Client: A glutamate sits on a strand of this WYL domain-containing protein, in a site otherwise rich in hydrophobic and basic side chains. My binder is an antibody Fv.

The target: MLGLFKRSIESKQKIIIFYIDSDNKLTERYIRVIEIKENSILAYCFYRKQVRTFNMENILSAGKVRKKVVS

The starting Fv: VH: QVQLQQSGPRLVRPSQTLSLTCAISGDSVSSSDVLWSWIRQSPSRGLEWLGRTYYHKSWRDDYAVSVKSRITVNPDTSRNQFTLQLNSVTPEDTALYYCARIDLFSGDDDDREYYWGQGTLVTVSS VL: QSALTQPASVSGSPGQSITISCTGTSSDVGYYDSFSWYQQHPDKAPKVLLYEVSNRASGVSSRFSGSKSGNTASLTISGLQAEDQADYHCSSDSEKDGEVFGGGTKLTVL

Co-folded model of the target and the binder:
Amino acid sequence: MLGLFKRSIESKQKIIIFYIDSDNKLTERYIRVIEIKENSILAYCFYRKQVRTFNMENILSAGKVRKKVVS
Amino acid sequence: QVQLQQSGPRLVRPSQTLSLTCAISGDSVSSSDVLWSWIRQSPSRGLEWLGRTYYHKSWRDDYAVSVKSRITVNPDTSRNQFTLQLNSVTPEDTALYYCARIDLFSGDDDDREYYWGQGTLVTVSS
Amino acid sequence: QSALTQPASVSGSPGQSITISCTGTSSDVGYYDSFSWYQQHPDKAPKVLLYEVSNRASGVSSRFSGSKSGNTASLTISGLQAEDQADYHCSSDSEKDGEVFGGGTKLTVL
Repeated sequence: MLGLFKRSIESKQKIIIFYIDSDNKLTERYIRVIEIKENSILAYCFYRKQVRTFNMENILSAGKVRKKVVS
Repeated sequence: QVQLQQSGPRLVRPSQTLSLTCAISGDSVSSSDVLWSWIRQSPSRGLEWLGRTYYHKSWRDDYAVSVKSRITVNPDTSRNQFTLQLNSVTPEDTALYYCARIDLFSGDDDDREYYWGQGTLVTVSS
Repeated sequence: QSALTQPASVSGSPGQSITISCTGTSSDVGYYDSFSWYQQHPDKAPKVLLYEVSNRASGVSSRFSGSKSGNTASLTISGLQAEDQADYHCSSDSEKDGEVFGGGTKLTVL
């Protein structure tokens, strides 16, 4: 997970996280990581069109946004 | 191979509680990065996600707004299964009910894996 | 009511291409790359075809392709075959409402 966040910073790539929000709802967020902090990440949230802080303990899973060559 | 086997009654009277069970083989209900979900299908509403349970540091649940006051989804680690309870049913709850296992991000293959139970048609009628 | 709008039915002949549309009905549904498509044959559970708009699930033929423009996703089936006759469902995740589904589209192969 941490390696994916570092690559998002370095290449400015969009990634997907599954995030547990303050209402205890599991949400899918598309983000670009700006900074990795001790217990959180600072990221641009594409849905909200703004920079937000995501607590690492509430990140269930993270993955790449994949674009395959269409045949 | 992961398999999901559903069980439960097919007829429930209005105002009663609908209870369904989804038994898991080939995986543990306690697996991380996996969502254990209930979805139903009716002619009037199509497919409708109802809710899920999953393990992330503790057991958590998440329910659709339309049913959140009436629904409970519970894991049962001792029987390796999870259950649906839907209280105070009406004929509008008549549907084909599916349990599902959704693997969020699996391994190096990057493919999400979706496993569905066989479906249980539940009729709510007097 | 479905948060996603699909046509109730579409039809095509063997060998043709068809497209099924799926349009979000609110501002917070479907504007990300979260659209998925499911195929459902009679008396069977749905099977995922595409996720994240255009990613084919394992074992899915390249005849199935997906695209998105704004809040509208499209599933295209090329080289239509008799076994493609099924119901097709779209879904999208939203930040507030979890996974939401369209009403489904019945594809008839004539």

Consultant: That glutamate is E28. Target residues take no prefix, while H: and L: mark the binder's heavy and light chains, each numbered sequentially. All structures and effects on binding here are computed by a model, not measured. Each variant is compared with the template, the best design so far.

Client: What does H:H56I do in CDR-H2?

Consultant: It brings a large predicted loss. The histidine rests against I20 and L60 and hydrogen-bonds to the E57 backbone. An isoleucine side chain cannot make that bond, but the variant cannot be placed reliably, so the cause is uncertain.

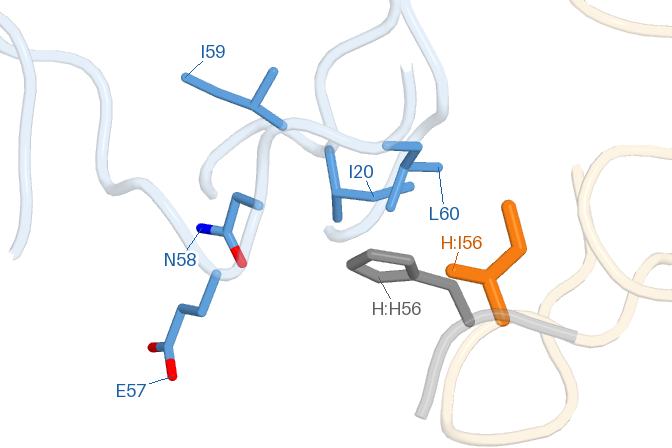
H:H56I near I20, E57 and L60, with the old side chain gray, the new one orange and target residues blue. Dashes in these pictures mark polar contacts in a single prediction; a bond that most other predictions lack is treated as absent in the text.

Client: And H:R52Y/L:E95Q?

Consultant: Again the predicted loss is large. In the template, H:R52 lies against L26 and bonds to its backbone, while L:E95 in CDR-L3 forms salt bridges with R29 and R48. Glutamine lacks that charge, but with no dependable structure for the pair, neither mutation can be singled out.

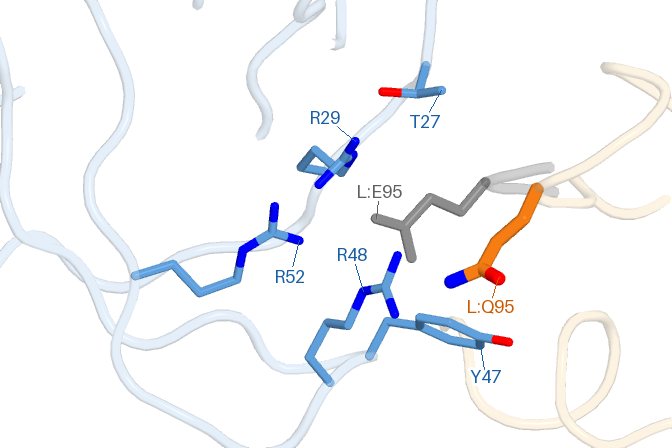
L:E95Q beside target residues R29, Y47 and R48.

Client: What about removing two light-chain aspartates with L:D33N/L:D97G?

Consultant: That is a predicted gain, and it becomes the template. In CDR-L1, L:N33 gives up a backbone hydrogen bond to Y30 but contacts both Y30 and Y47. L:G97 grazes K25, L26 and T27, where the aspartate had no lasting contact, and L:S34 gains a hydrogen bond to E28. Less negative charge around E28 may help.

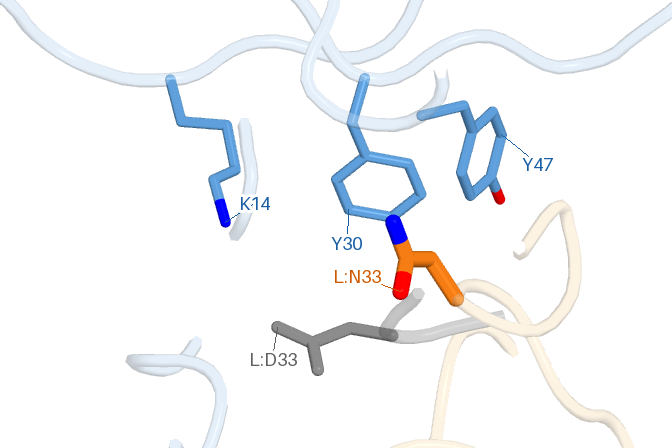
L:D33N with target residues K14, Y30 and Y47.

Client: How does L:Y51G/L:E95D fare?

Consultant: It comes out as a predicted loss. Framework residue L:Y51 brushes R66, which glycine does not. L:E95 only skims T27 in this template, and the aspartate settles against Y47. These small shifts do not clearly explain the result.

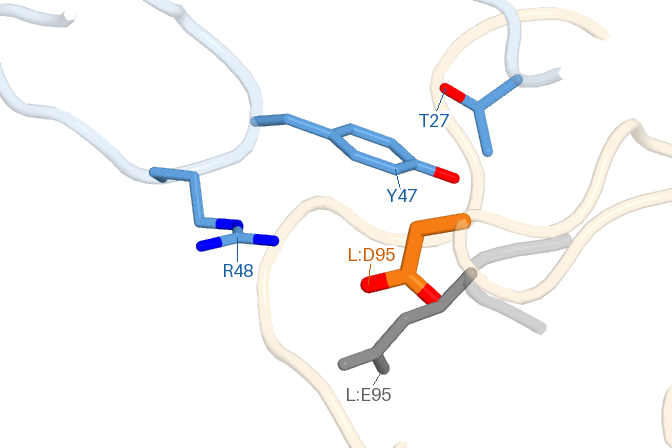
L:E95D near target residues T27, Y47 and R48.

Client: Suppose an aspartate returns alongside a CDR-H3 proline, in H:D110P/L:N33D?

Consultant: A loss is predicted. Proline replaces a backbone hydrogen bond to R66 with simple packing. L:D33 forms salt bridges with K14 and K68, but leaves Y47, and L:S34 loses its bond to E28. Exposed salt bridges often contribute little, which may be why these do not compensate.

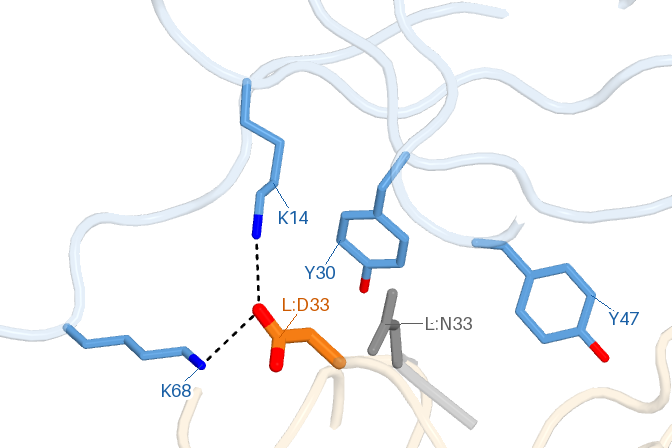
L:N33D among target residues K14, Y30, Y47 and K68.

Client: What happens with H:D109Y/H:D110L?

Consultant: This pair gives a predicted gain and is carried forward. The aspartates reached only R66. Now H:Y109 lies along K64, V65 and R66, H:L110 covers I16 and F18, and neighbouring H:D108 pairs its backbone with that of K64. Covering hydrophobic strand residues and the long stems of basic side chains probably helps, though the credit belongs to both mutations together.

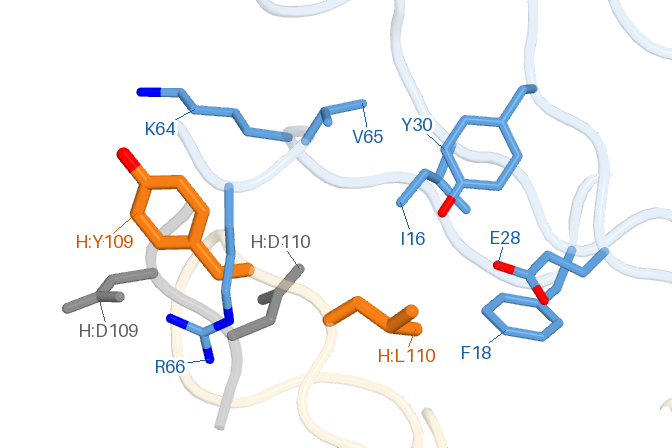
H:D109Y/H:D110L near I16, F18, K64, V65 and R66, with the old binder laid onto the new pose.

Client: And exchanging the aromatics, H:Y54F/H:F105Y?

Consultant: The result is a large predicted loss. H:F54 keeps the tyrosine's contacts with I20, L26 and L60. H:F105 sat against F18, S61, A62 and G63, but tyrosine retains only S61 and A62. Its hydroxyl may fit poorly there, although the one removed from H:Y54 could matter too.

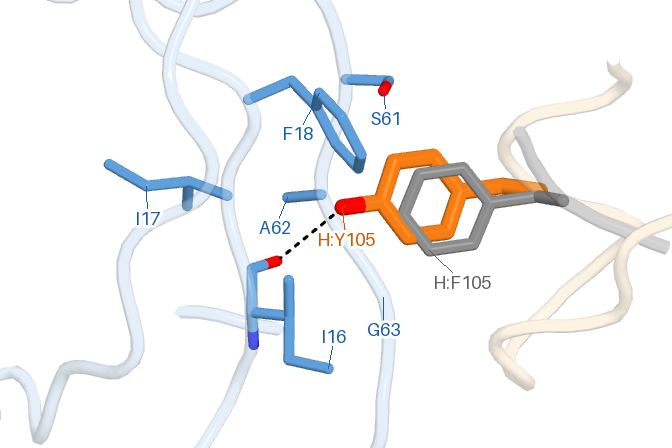
H:F105Y beside target residues F18, S61, A62 and G63.

Client: What if that tyrosine has a different partner, as in H:F105Y/H:D108G?

Consultant: That is also a predicted loss. H:Y105 again leaves F18 and G63, and hardly reaches S61 and A62. H:G108 keeps the backbone bond to K64 but gives up the aspartate's packing and salt bridge. Both variants suggest that phenylalanine suits H:105 better, though neither isolates it.

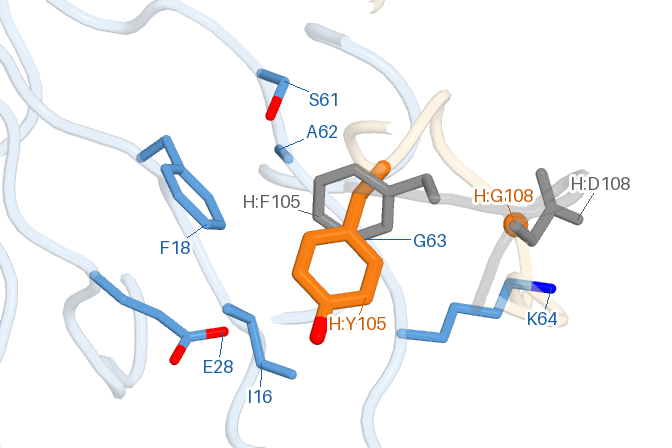
H:F105Y/H:D108G with target residues F18, S61, A62, G63 and K64.

Client: What does L:D93A do in CDR-L3?

Consultant: It yields a predicted gain and joins the template. The aspartate held a negative charge close to E28, whereas alanine simply nestles against it. L:E95 also recovers a salt bridge with R29. This mutation stands alone, and relief of charge repulsion is the likely reason.

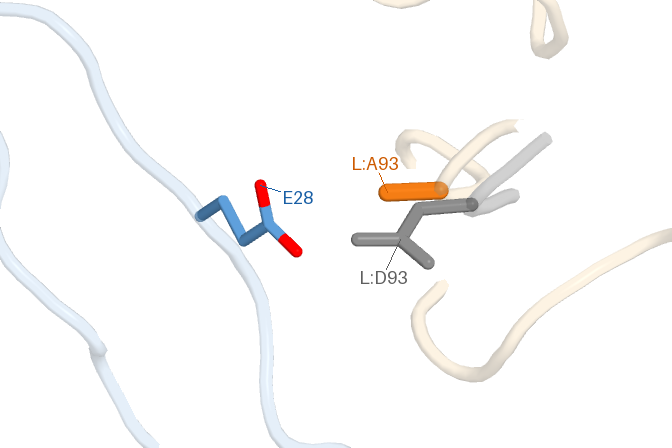
L:D93A next to target residue E28.

Client: How about H:R52Y by itself?

Consultant: Alone, it is a predicted loss. Tyrosine makes only glancing contact with L26 and lacks the arginine's bond to its backbone. Framework residues H:D62 and H:Y63 also lose hydrogen bonds to L26 and K25, respectively, so the arginine appears to steady this stretch against the strand.

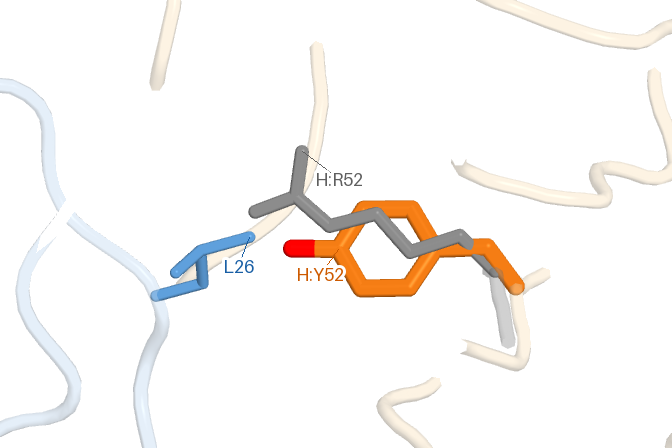
H:R52Y next to target residue L26.

Client: And two methionines, H:L35M/H:R112M?

Consultant: They produce a large predicted loss. H:M35 in CDR-H1 keeps L26 and adds L60. H:M112 meets F18 but forfeits the salt bridge with E28, while H:F105 comes away from I16, F18 and G63. Either the missing charge pair or the disturbed packing could be responsible.

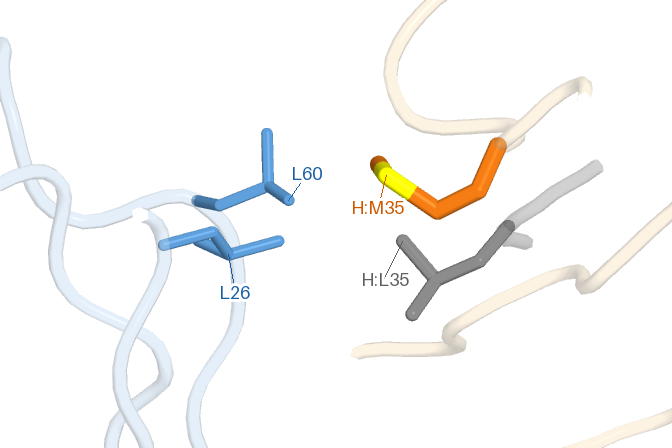
H:L35M with target residues L26 and L60.

Client: Where does L:Y32L/L:K96Q land?

Consultant: Predicted binding is essentially unchanged, so the template stays. L:Y32 bonds to K14 and contacts Y30 and F46, while leucine keeps Y30 and picks up Y47, perhaps an even trade. L:96 is marginal to the interface as either lysine or glutamine.

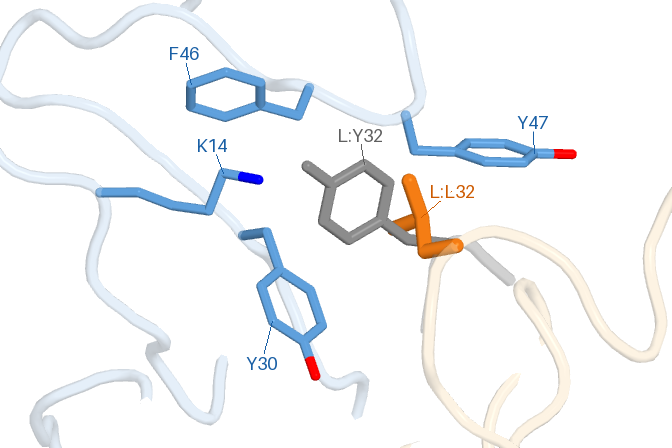
L:Y32L among target residues K14, Y30, F46 and Y47.

Client: What about H:D108E/H:R112Y?

Consultant: The prediction is a loss. H:E108 preserves the K64 contacts and adds salt bridges with R7 and K64. H:Y112 leans on F18 but offers E28 only a hydrogen bond in place of a salt bridge. This suggests that a positive partner for E28 matters more than extra charge pairs elsewhere.

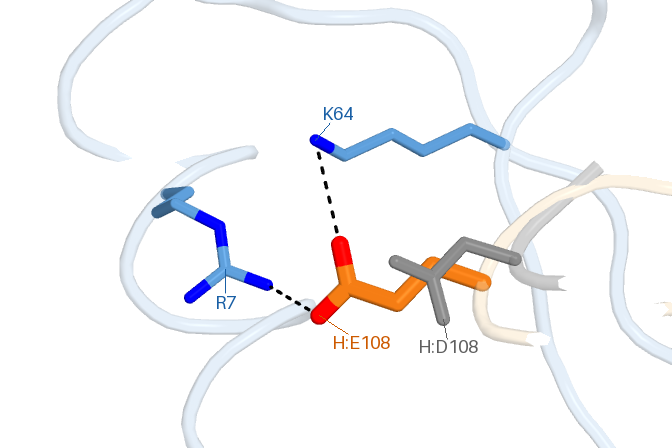
H:D108E with target residues R7 and K64.

Client: And H:H56V/H:R112Y?

Consultant: Here the predicted loss is large. H:Y112 makes the same exchange at E28, and valine keeps I20 and L60 but drops the histidine's bond to the E57 backbone. Taken with H:H56I, this hints that hydrophobic contact alone is not enough at H:56.

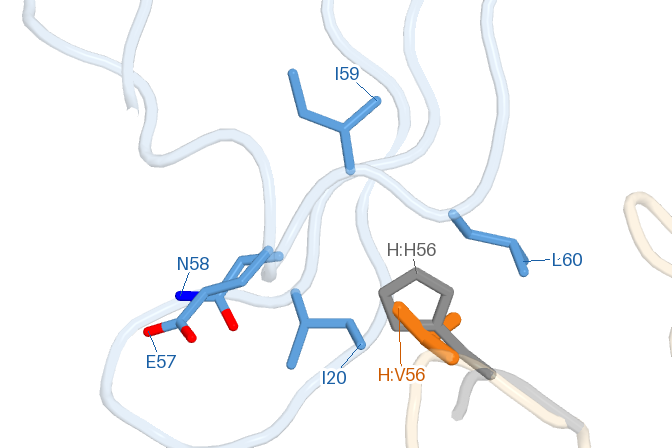
H:H56V near target residues I20, E57 and L60.

Client: What follows from H:Y109Q/L:Y31L?

Consultant: A predicted loss follows. Glutamine only brushes R66, where tyrosine spanned K64 through R66. L:L31 loses both the Y47 contact and the bond to the E28 backbone, and L:Y32 slips from K14 and Y30. Either ring may be supplying reach that its replacement lacks.

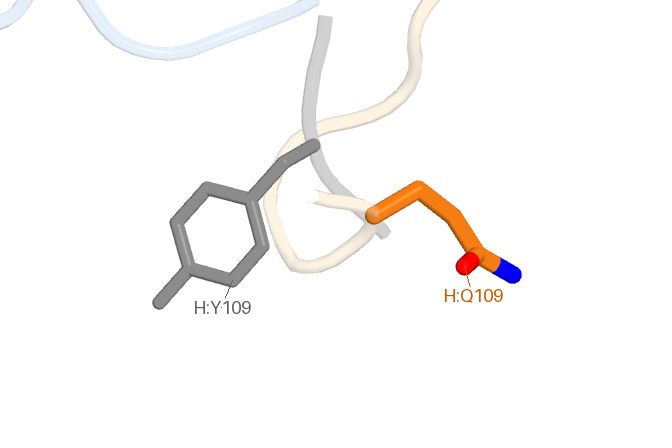
H:Y109Q, with the old binder laid onto the new pose and no target residue close enough to be drawn.

Client: How does H:R52Y/L:S27M compare?

Consultant: It shows a predicted loss against the template. H:Y52 again scarcely reaches L26, and the same framework hydrogen bonds disappear. L:M27 loses the backbone bond that serine made to Y47. Since H:R52Y is unfavorable alone, the methionine's share is unclear.

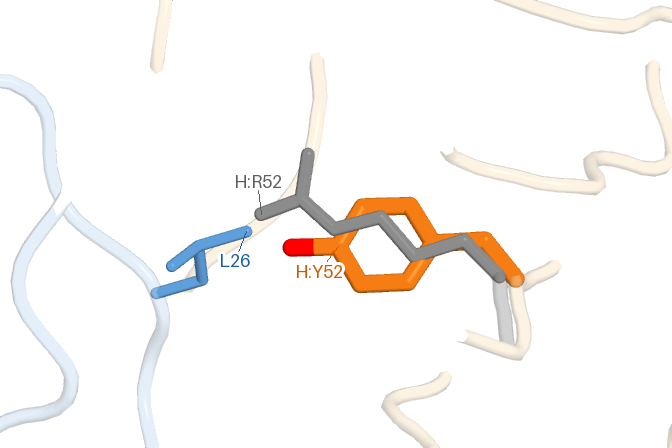
H:R52Y beside target residue L26.

Client: And a larger ring, H:Y109W?

Consultant: There is no appreciable predicted change, and the template keeps tyrosine. Tryptophan covers the same K64, V65 and R66. H:L110 gains contact with V65, while L:Y31 loses its bond to the E28 backbone. Either ring seems able to lie along this loop.

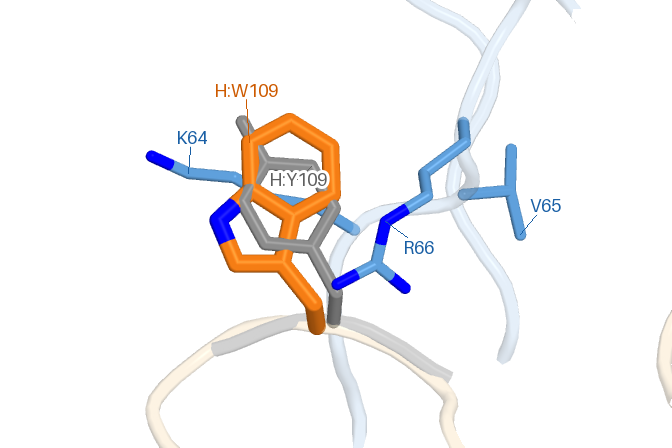
H:Y109W along target residues K64, V65 and R66.

Client: Which design is best overall?

Consultant: It is the one carrying H:D109Y/H:D110L/L:D33N/L:D93A/L:D97G. It shows a large predicted gain over the start, with moderate confidence in the modelled interface.

Its sequence: VH: QVQLQQSGPRLVRPSQTLSLTCAISGDSVSSSDVLWSWIRQSPSRGLEWLGRTYYHKSWRDDYAVSVKSRITVNPDTSRNQFTLQLNSVTPEDTALYYCARIDLFSGDYLDREYYWGQGTLVTVSS VL: QSALTQPASVSGSPGQSITISCTGTSSDVGYYNSFSWYQQHPDKAPKVLLYEVSNRASGVSSRFSGSKSGNTASLTISGLQAEDQADYHCSSASEKGGEVFGGGTKLTVL

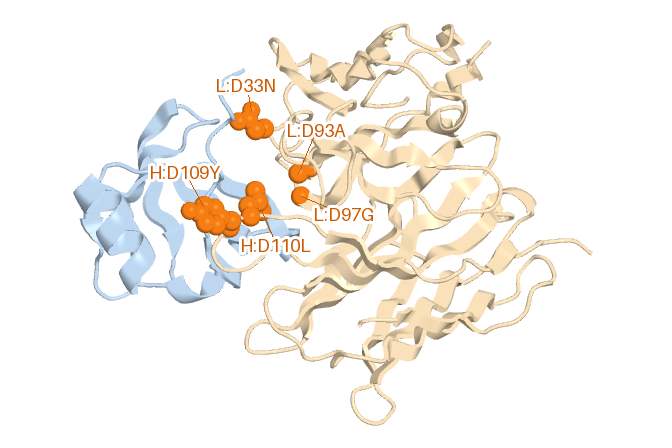
The whole final complex, with the target pale blue, the binder pale orange and side chains that differ from the start as orange spheres.

Client: So what does this target want from a binder?

Consultant: The predictions favor hydrophobic cover for its strands. H:L104, H:F105 and H:L110 take the patch around I16 and F18, while H:L35, H:Y54 and H:H56 take the one formed by I20, L26 and L60. A tyrosine or tryptophan at H:109 suits the loop from K64 to R66.

They also favor side chains that hydrogen-bond to the target's backbone, notably arginine at H:52 for L26 and histidine at H:56 for E57. Around E28, they prefer a positive arginine at H:112 and a small neutral residue at L:93, while L:32 and L:96 appear more tolerant.

They argue against a carboxylate at L:93, paired aspartates at H:109 and H:110, and tyrosine at H:52. Less certainly, because those mutations never come alone, they also disfavor a hydroxyl on H:F105 and a neutral residue at H:112. Extra salt bridges at the rim are not expected to make up for weakening these central contacts.